# Minibinder changes against a Noctuidae PB1 domain-containing protein

The target was a PB1 domain-containing protein from Noctuidae.

Target sequence: MPTQLVNQDNHQNDVRVKTVYNGDVMITYINHNINFEEFTQEMVAICRFMPDQVFTMKWVDEEGDPCTISTQLELDEALRLYEINRDSELTVHGVGTAAPQDGAANFHPN

Starting binder: SLARRRAAIRILEYLLRLAERQGDERNVRLLRRAIRDIRDHPGLKRLRLTVRIRNDRGEIDVYDLDFVLN

Predicted complex (target, then binder):
């Protein structure tokens, strides 16, 4: 009997997000359907960003390249790759005051 | 601290028993994973999750859990 289930919906589990920030490792579990605003609020909550703190969020793809999560489209791509690769976790790095001021589409988070 | 981790696990185990009684397999998987993460990662600083689970009156209770583990 195979150890994996051949099923049509690999999104039934929550996405396990491991957040690395300021030397700390934290875990949260988010819905595959989370929108970018909700994702950002979760990262603010778990990293305890101050209200006026500028930050960026990045994850590292399989090739070792850092990928910014600064828009809904970038979040969607990160979650898509998480599912395709069957990852056990999505590792997100929070970067505080070093945030790019003009390189991200989301420098005015809602 | 060990006390914070034990308290978190007790809360999660309570919710896990509720999920098991209801046959709520999504919540069972989520809660088991959270308990395992606390046990297997002694350096883990925080763990946050939201659990939506049916109470004894048939209503959905929402638990926004924010555990500080160290």
């Amino acid at each position: 009997m195979p150890t994996q289930l051949v099923n049509q919906d690999n999104h039934q589990n929550d996405v396990r997000v491991k957040t690395v920030y300021n030397g700390d490792v934290m875990i949260t579990y988010i819905n595959h359907n989370i929108n970018f605003e909700e994702f950002t609020q979760e990262m603010v909550a778990i990293c305890r960003f101050m209200p006026d703190q500028v930050f960026t969020m990045k994850w590292v793809d399989e090739e070792g390249d850092p990928c910014t999560i600064s828009t809904q489209l970038e979040l969607d791509e990160a979650l898509r790759l998480y599912e395709i690769n069957r990852d056990s976790e999505l590792t997100v790095h929070g970067v505080g005051t070093a945030a790019p001021q003009d390189g991200a589409a989301n420098f005015h988070p809602n | 601290s060990l006390a914070r981790r034990r308290a978190a696990i007790r809360i999660l185990e309570y919710l896990l028993r509720l999920a098991e009684r209801q046959g709520d397999e999504r919540n069972v998987r989520l809660l088991r994973r959270a308990i395992r993460d606390i046990r297997d990662h002694p350096g883990l600083k925080r763990l946050r999750l939201t659990v939506r689970i049916r109470n004894d009156r048939g209503e959905i209770d929402v638990y926004d859990l924010d555990f500080v583990l160290n």

All structures and binding outcomes here were computed predictions of how each variant meets the target, and none was measured.

## Strand 1 and its surroundings

The Ala34Trp/Arg48Ile mutant was predicted to be a weaker binder than the template (the best design so far, here the starting binder). In strand 1, binder Arg48 had formed a salt bridge with target Glu42, hydrogen-bonded to target Thr28 and lain against target Ala45 and Ile46. Isoleucine kept the backbone pairing with target Ile27 and rested on its neighbour Thr28, but lost the rest. In helix 2, binder Trp34 added a hydrogen bond to target Tyr29, yet the pose shifted and binder Leu30 left that ring. Either the lost charge or the added bulk could have been responsible.

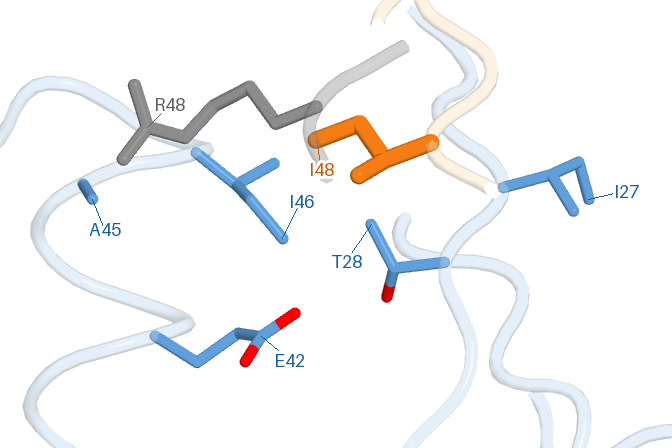
Arg48Ile beside target Ile27, Thr28, Glu42, Ala45 and Ile46, with the old side chain in gray, the new one in orange and target residues in blue. Each close-up shows one of several predicted models, with close polar atoms joined by dashes; the text follows the consensus of the predictions, so the two can differ.

With Arg26Ser/Arg33His introduced into the binder, binding was expected to weaken. Both changes shortened side chains in helix 2. Serine could not replace the salt bridge from binder Arg26 to target Asp14, and binder His33 only grazed target Tyr29, whereas the arginine had lain along target Arg16. Giving up both contacts at once probably loosened the helix's hold.

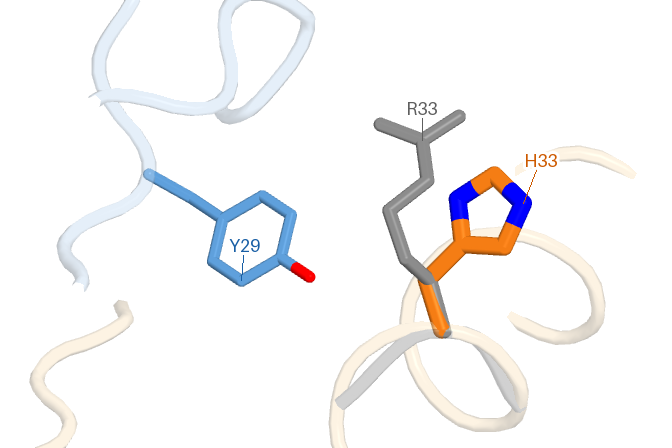
Arg33His near target Tyr29, with the old binder laid onto the new pose.

When Leu47Ile/Val68Asp was applied, the modelled interaction with the target strengthened. Binder Leu47 had touched target Tyr29, and isoleucine, a branched residue well suited to strands, reached target Ile27 as well. In strand 2, binder Val68 had hardly met target Arg48, but aspartate formed a salt bridge with it, as did the nearby binder Asp66. The binder's own Arg48 also gained backbone pairing with target Tyr29. Better packing and complementary charge may both have helped, and this mutant became the template.

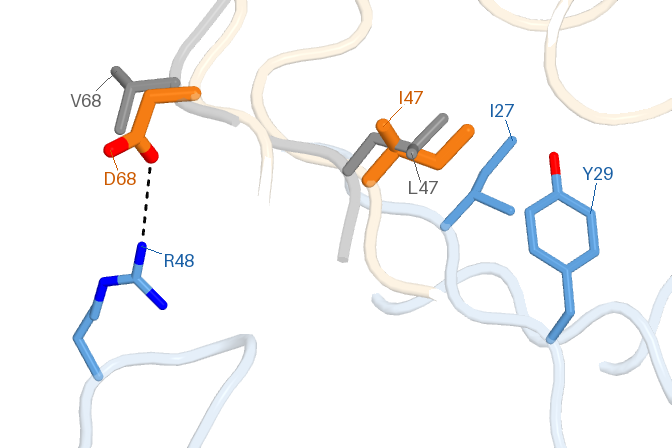
Leu47Ile/Val68Asp with target Ile27, Tyr29 and Arg48.

Swapped into the template, Arg46Tyr/Arg52Asn did not appreciably alter predicted binding and was not kept. Tyrosine at binder position 46 preserved the backbone pairing with target Ile27 and the packing against target Met26 and Arg48. It removed a positive charge from beside that arginine, but contact with target Ile46 was lost, along with the salt bridge from binder Asp68. These effects may have cancelled. Binder position 52 had no lasting contact in either form.

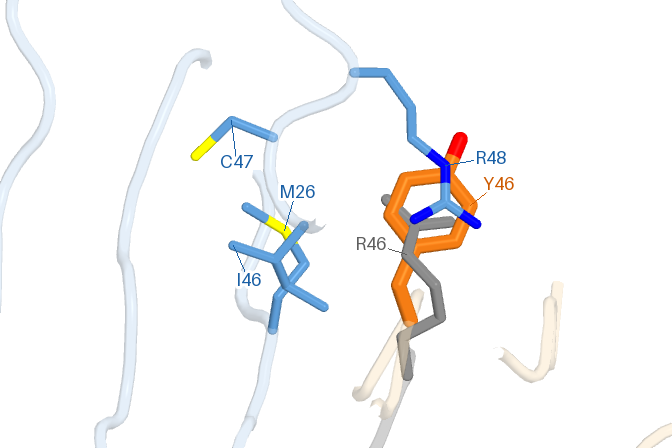
Arg46Tyr among target Met26, Ile46, Cys47 and Arg48.

For Ile47Arg/Asp68Arg, the predicted call was sharply reduced binding. The mutant could not be placed on the target with confidence, so its contacts were unknown. In the template, binder Ile47 had covered target Ile27 and Tyr29, and binder Asp68 had paired with target Arg48. The changes presumably put a charge on a hydrophobic patch and turned an attraction into a repulsion.

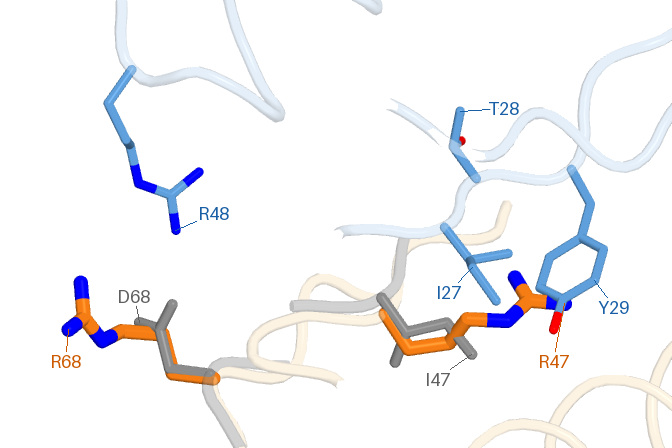
Ile47Arg/Asp68Arg laid onto the earlier design's pose, with target Ile27, Thr28, Tyr29 and Arg48.

## Helix 2, the loops and the rim

The Arg29Glu/Asp37Glu variant was computed to be a much weaker binder than the template. Binder Asp37 had bridged to target Arg16, hydrogen-bonded to target Tyr29 and touched target Ile27. Glutamate kept the polar bonds but not the Ile27 contact, while binder Leu30 left target Asp14 and binder Ala34 left target Tyr29. The longer acid may have displaced the helix. Binder Arg29 had only brushed target Gln12, but reversing its charge could also have mattered on a helix facing target Asp14.

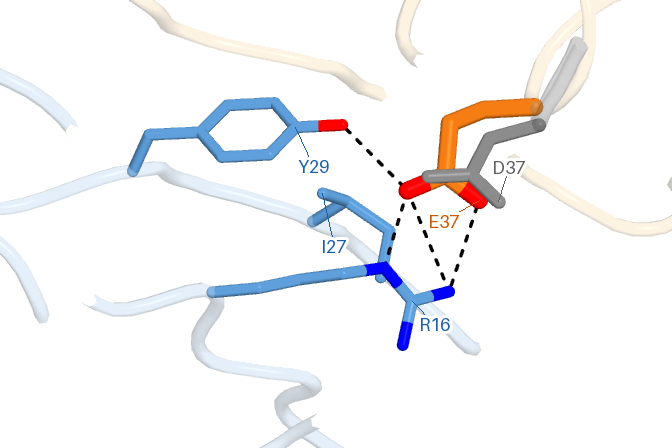
Asp37Glu with target Arg16, Ile27 and Tyr29.

On introducing Glu25Leu/Arg52Leu, binding was expected to stay about the same. Neither binder position held the target before or after, so the leucines apparently found nothing to bury against. Elsewhere, binder Thr50 gained a hydrogen bond to target Asn13 and binder Leu30 lost touch with target Asp14. The template was retained.

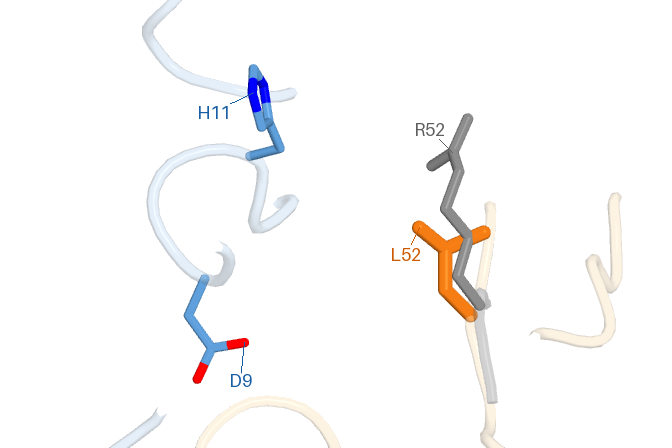
Arg52Leu near target Asp9 and His11.

When Asp24His/Lys45Asn was applied, the predicted grip on the target persisted essentially unchanged. Binder position 24 stayed out of the interface. In the loop before strand 1, binder Asn45 lay against target Asp24 and paired its backbone with target Val25, as lysine had, and added a hydrogen bond to that valine's backbone. A positive charge therefore seemed dispensable here. The salt bridge from binder Asp68 again disappeared without a net penalty, and the changes were not carried forward.

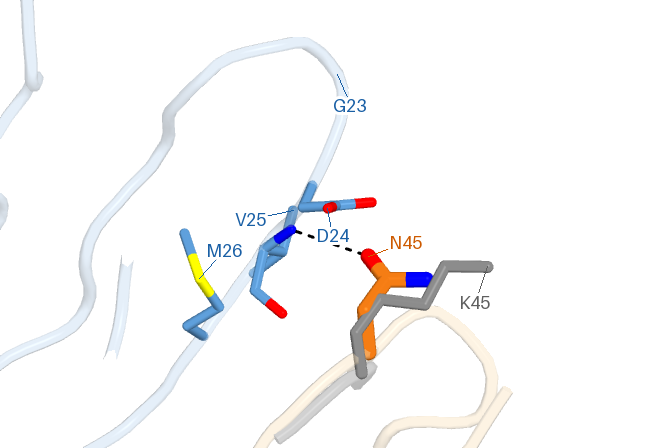
Lys45Asn beside target Gly23, Asp24, Val25 and Met26.

Placed in the template, Arg48Pro/Arg52Gln severely impaired predicted binding. No reliable complex emerged. Binder Arg48 had paired its backbone with target Ile27 and Tyr29 while its side chain reached target Glu42. Proline has neither a backbone NH nor a charge, so it probably broke both the strand pairing and the salt bridge. Binder position 52 was the less likely cause, since other mutants had tolerated replacements there.

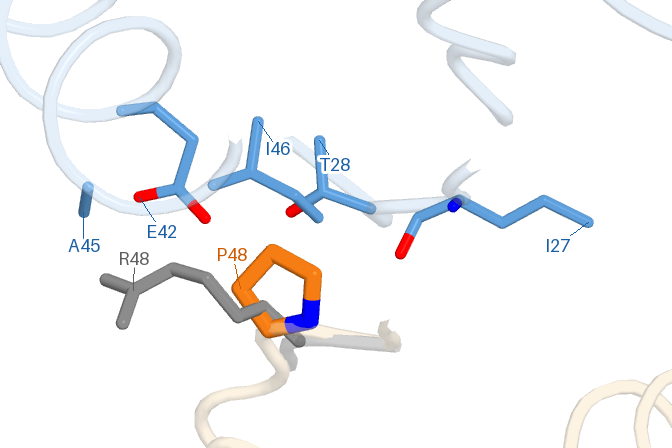
Arg48Pro laid onto the earlier design's pose, with target Ile27, Thr28, Glu42, Ala45 and Ile46.

The prediction for Arg5Gln/His41Val was enhanced binding. Binder position 5, in helix 1, made no regular contact as either residue. In the loop after helix 2, binder His41 had skimmed target Arg16, and valine lightly touched both that residue and target Ile27. A small nonpolar side chain may have suited the edge of the hydrophobic patch, but such faint contacts did not really explain the gain. This mutant became the template.

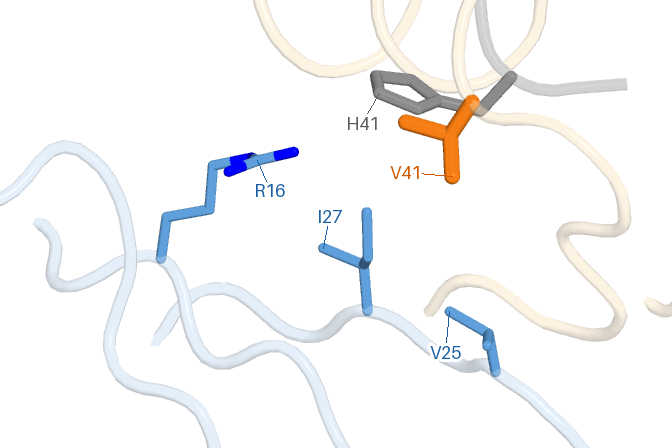
His41Val near target Arg16, Val25 and Ile27.

## The hydrophobic patch and its outskirts

The Leu44Phe/Leu49Ala mutant was predicted to bind far more weakly than the template. Binder Leu44, in the loop, had nestled against target Val25, Met26 and Ile27, and phenylalanine kept only Ile27. Binder Ala49 still touched target Tyr29, though with less surface to offer. Helix 2 also lost packing through binder Leu30, Ala34 and Asp37, and new bonds from binder Arg33 to target Ser88 and Glu89 did not compensate. A rigid ring in the loop and a trimmed side chain on the strand may together have unseated it.

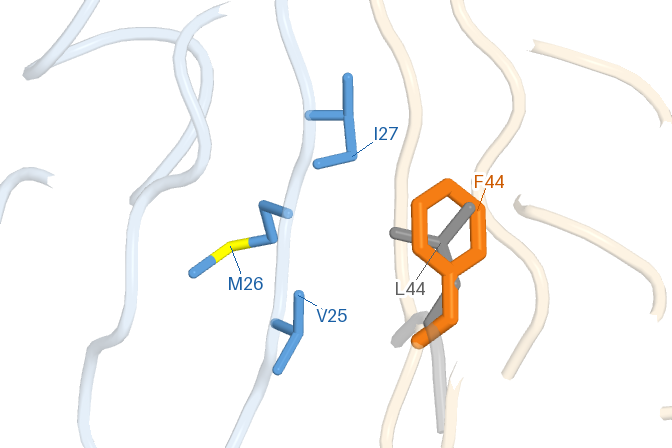
Leu44Phe against target Val25, Met26 and Ile27.

With Arg4Tyr/Arg57Ala introduced, modelled binding stayed about the same. These binder positions, in helix 1 and a loop, did not engage the target in either form, which probably explained why such different side chains were tolerated. The template stood.

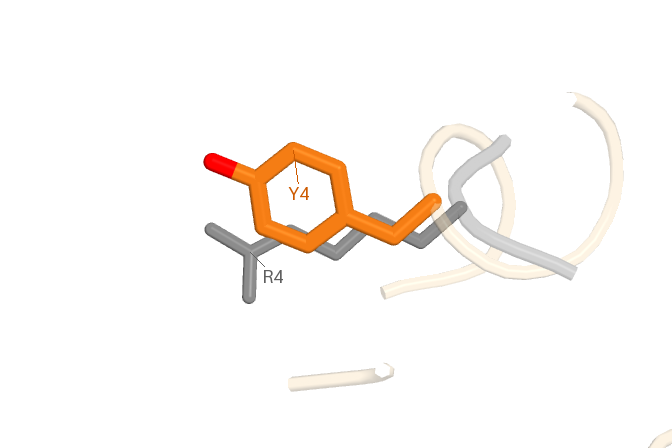
Arg4Tyr, with no target residue close enough to be drawn.

When Arg33Met/Asp37Asn was applied, the interaction with the target was expected to weaken greatly. The binding mode was too uncertain to read contacts from. Methionine would have removed the like-charge pairing of binder Arg33 with target Arg16, but asparagine could not reproduce the salt bridge from binder Asp37 to the same residue. Loss of that acid was a plausible cause, although the changes were not tested apart.

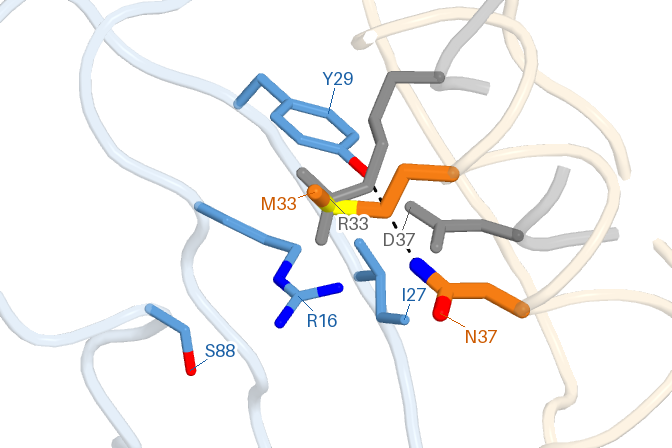
Arg33Met/Asp37Asn with target Arg16, Ile27, Tyr29 and Ser88.

Swapped into the template, Arg29Leu/Leu44Phe impaired computed binding. Binder Leu29 lost the arginine's faint contact with target Gln12. Binder Phe44 again touched target Ile27 but not Val25 or Met26, and again helix 2 rearranged, this time also losing the salt bridge from binder Arg26 to target Asp14. The recurrence suggested that phenylalanine fitted this site poorly. The drop was smaller than with Leu44Phe/Leu49Ala, hinting that alanine had carried a cost of its own.

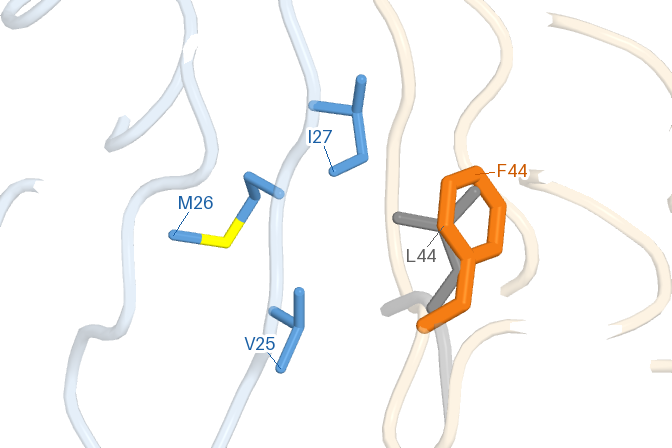
Leu44Phe next to target Val25, Met26 and Ile27.

## Along the target strand from Asp24 to Tyr29

For Arg33Trp/Leu49Val, the predicted call was no real effect on binding. Binder Trp33 spread across target Asp14, Arg16 and Tyr29 without arginine's like-charge pairing, and binder Val49 stayed on target Tyr29. However, binder Arg48 lost its backbone pairing with that tyrosine, which may have offset the broader packing. Arginine was evidently not required at binder position 33, but the mutant was not adopted.

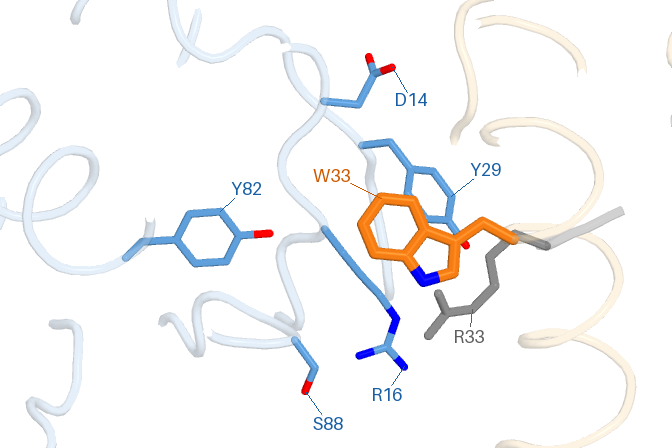
Arg33Trp among target Asp14, Arg16, Tyr29, Tyr82 and Ser88.

The Arg26His/Leu30Val variant was much like the template in predicted binding and did not replace it. Binder His26 gave up the salt bridge to target Asp14 and leaned on target Gln12. Binder Val30 kept target Tyr29 and exchanged Asp14 for Asn13, to which binder Thr50 also hydrogen-bonded. The salt bridge thus appeared replaceable when other contacts took over, so its loss alone might not have explained the Arg26Ser/Arg33His result.

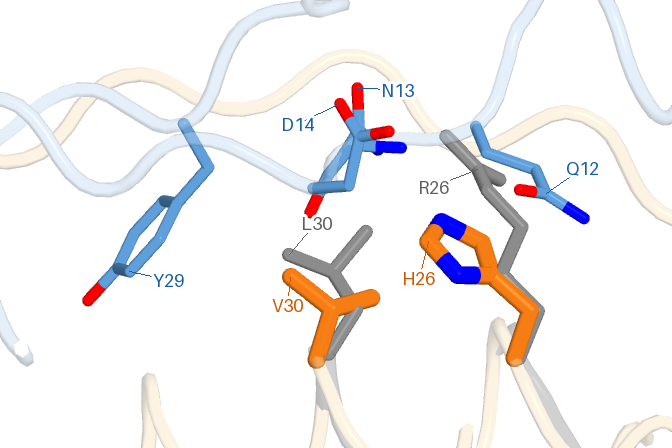
Arg26His/Leu30Val with target Gln12, Asn13, Asp14 and Tyr29, the old binder laid onto the new pose.

With Ile47Phe/Leu49Met introduced, binding was expected to remain about the same. Binder Phe47 still covered target Ile27 and Tyr29, and binder Met49 still met the tyrosine. Helix 2 adjusted, with binder Arg33 gaining contact with target Tyr29 as binder Ala34 lost it. This face of the strand seemed to accept various sizeable nonpolar side chains, with no benefit from extra bulk. The template was kept.

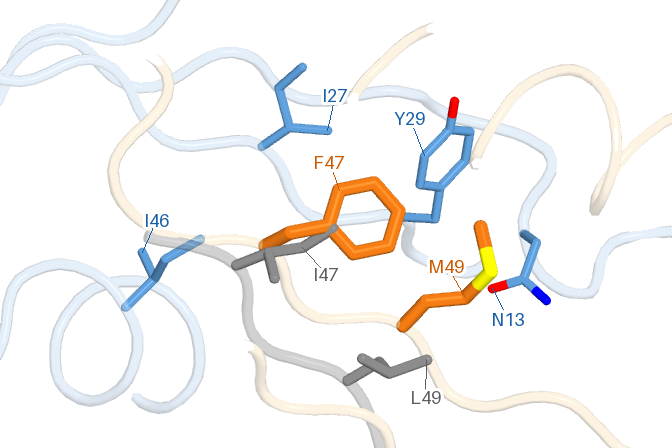
Ile47Phe/Leu49Met with target Asn13, Ile27, Tyr29 and Ile46.

When Leu44Tyr/Lys45Asp was applied, the modelled hold on the target weakened sharply. Binder Tyr44 touched target Lys18, Val25 and Ile27 and hydrogen-bonded to target Arg16, but it lost target Met26, as phenylalanine had. Binder Asp45 kept the backbone pairing with target Val25, yet put a negative charge beside target Asp24, where lysine had formed a salt bridge in this template. Since neutral asparagine had been tolerated, repulsion probably compounded an awkward aromatic fit.

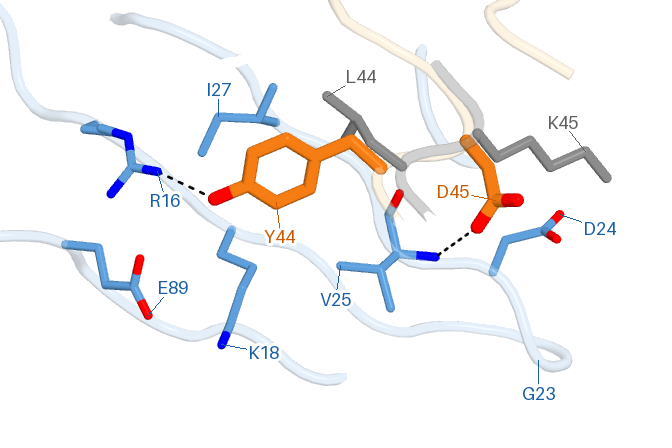
Leu44Tyr/Lys45Asp with target Arg16, Lys18, Asp24, Val25 and Ile27.

## What the target wanted from a binder

The best design combined Arg5Gln/His41Val with Leu47Ile/Val68Asp. It was predicted to bind far better than the starting binder, through a confidently modelled interface.

Final binder: SLARQRAAIRILEYLLRLAERQGDERNVRLLRRAIRDIRDVPGLKRIRLTVRIRNDRGEIDVYDLDFDLN

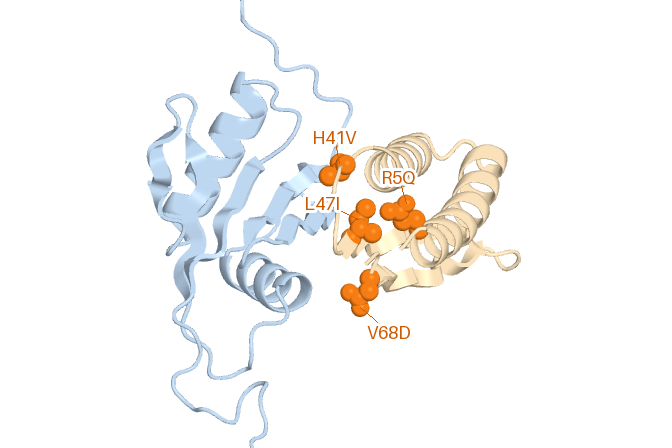
The final complex, with the target in pale blue, the binder in pale orange and side chains that differ from the start as orange spheres.

The predictions favored a binder whose residues 45 to 48 paired backbone to backbone with the target strand from Val25 to Tyr29, with nonpolar side chains covering that strand. This meant leucine at binder position 44, isoleucine or another large hydrophobic residue at 47, and leucine, valine or methionine at 49. Helix 2 closed over target Tyr29 with binder Leu30 and Ala34, and binder Val41 sat at the patch's edge.

Around this core they favored matched charges: binder Asp37 for target Arg16, binder Arg48 for target Glu42, and binder Asp66 and Asp68 near target Arg48, although the Asp68 bridge came and went. Binder positions 26, 33, 45 and 46 each accepted a neutral replacement, and 4, 24, 25, 52 and 57 seemed to matter little.

Because changes came in pairs, the warnings were inferences. The predictions argued against proline or loss of arginine at binder position 48, aromatic rings at 44, an acid at 45, arginine at 47 or 68, alanine at 49, tryptophan at 34, and lengthening or neutralizing the aspartate at 37.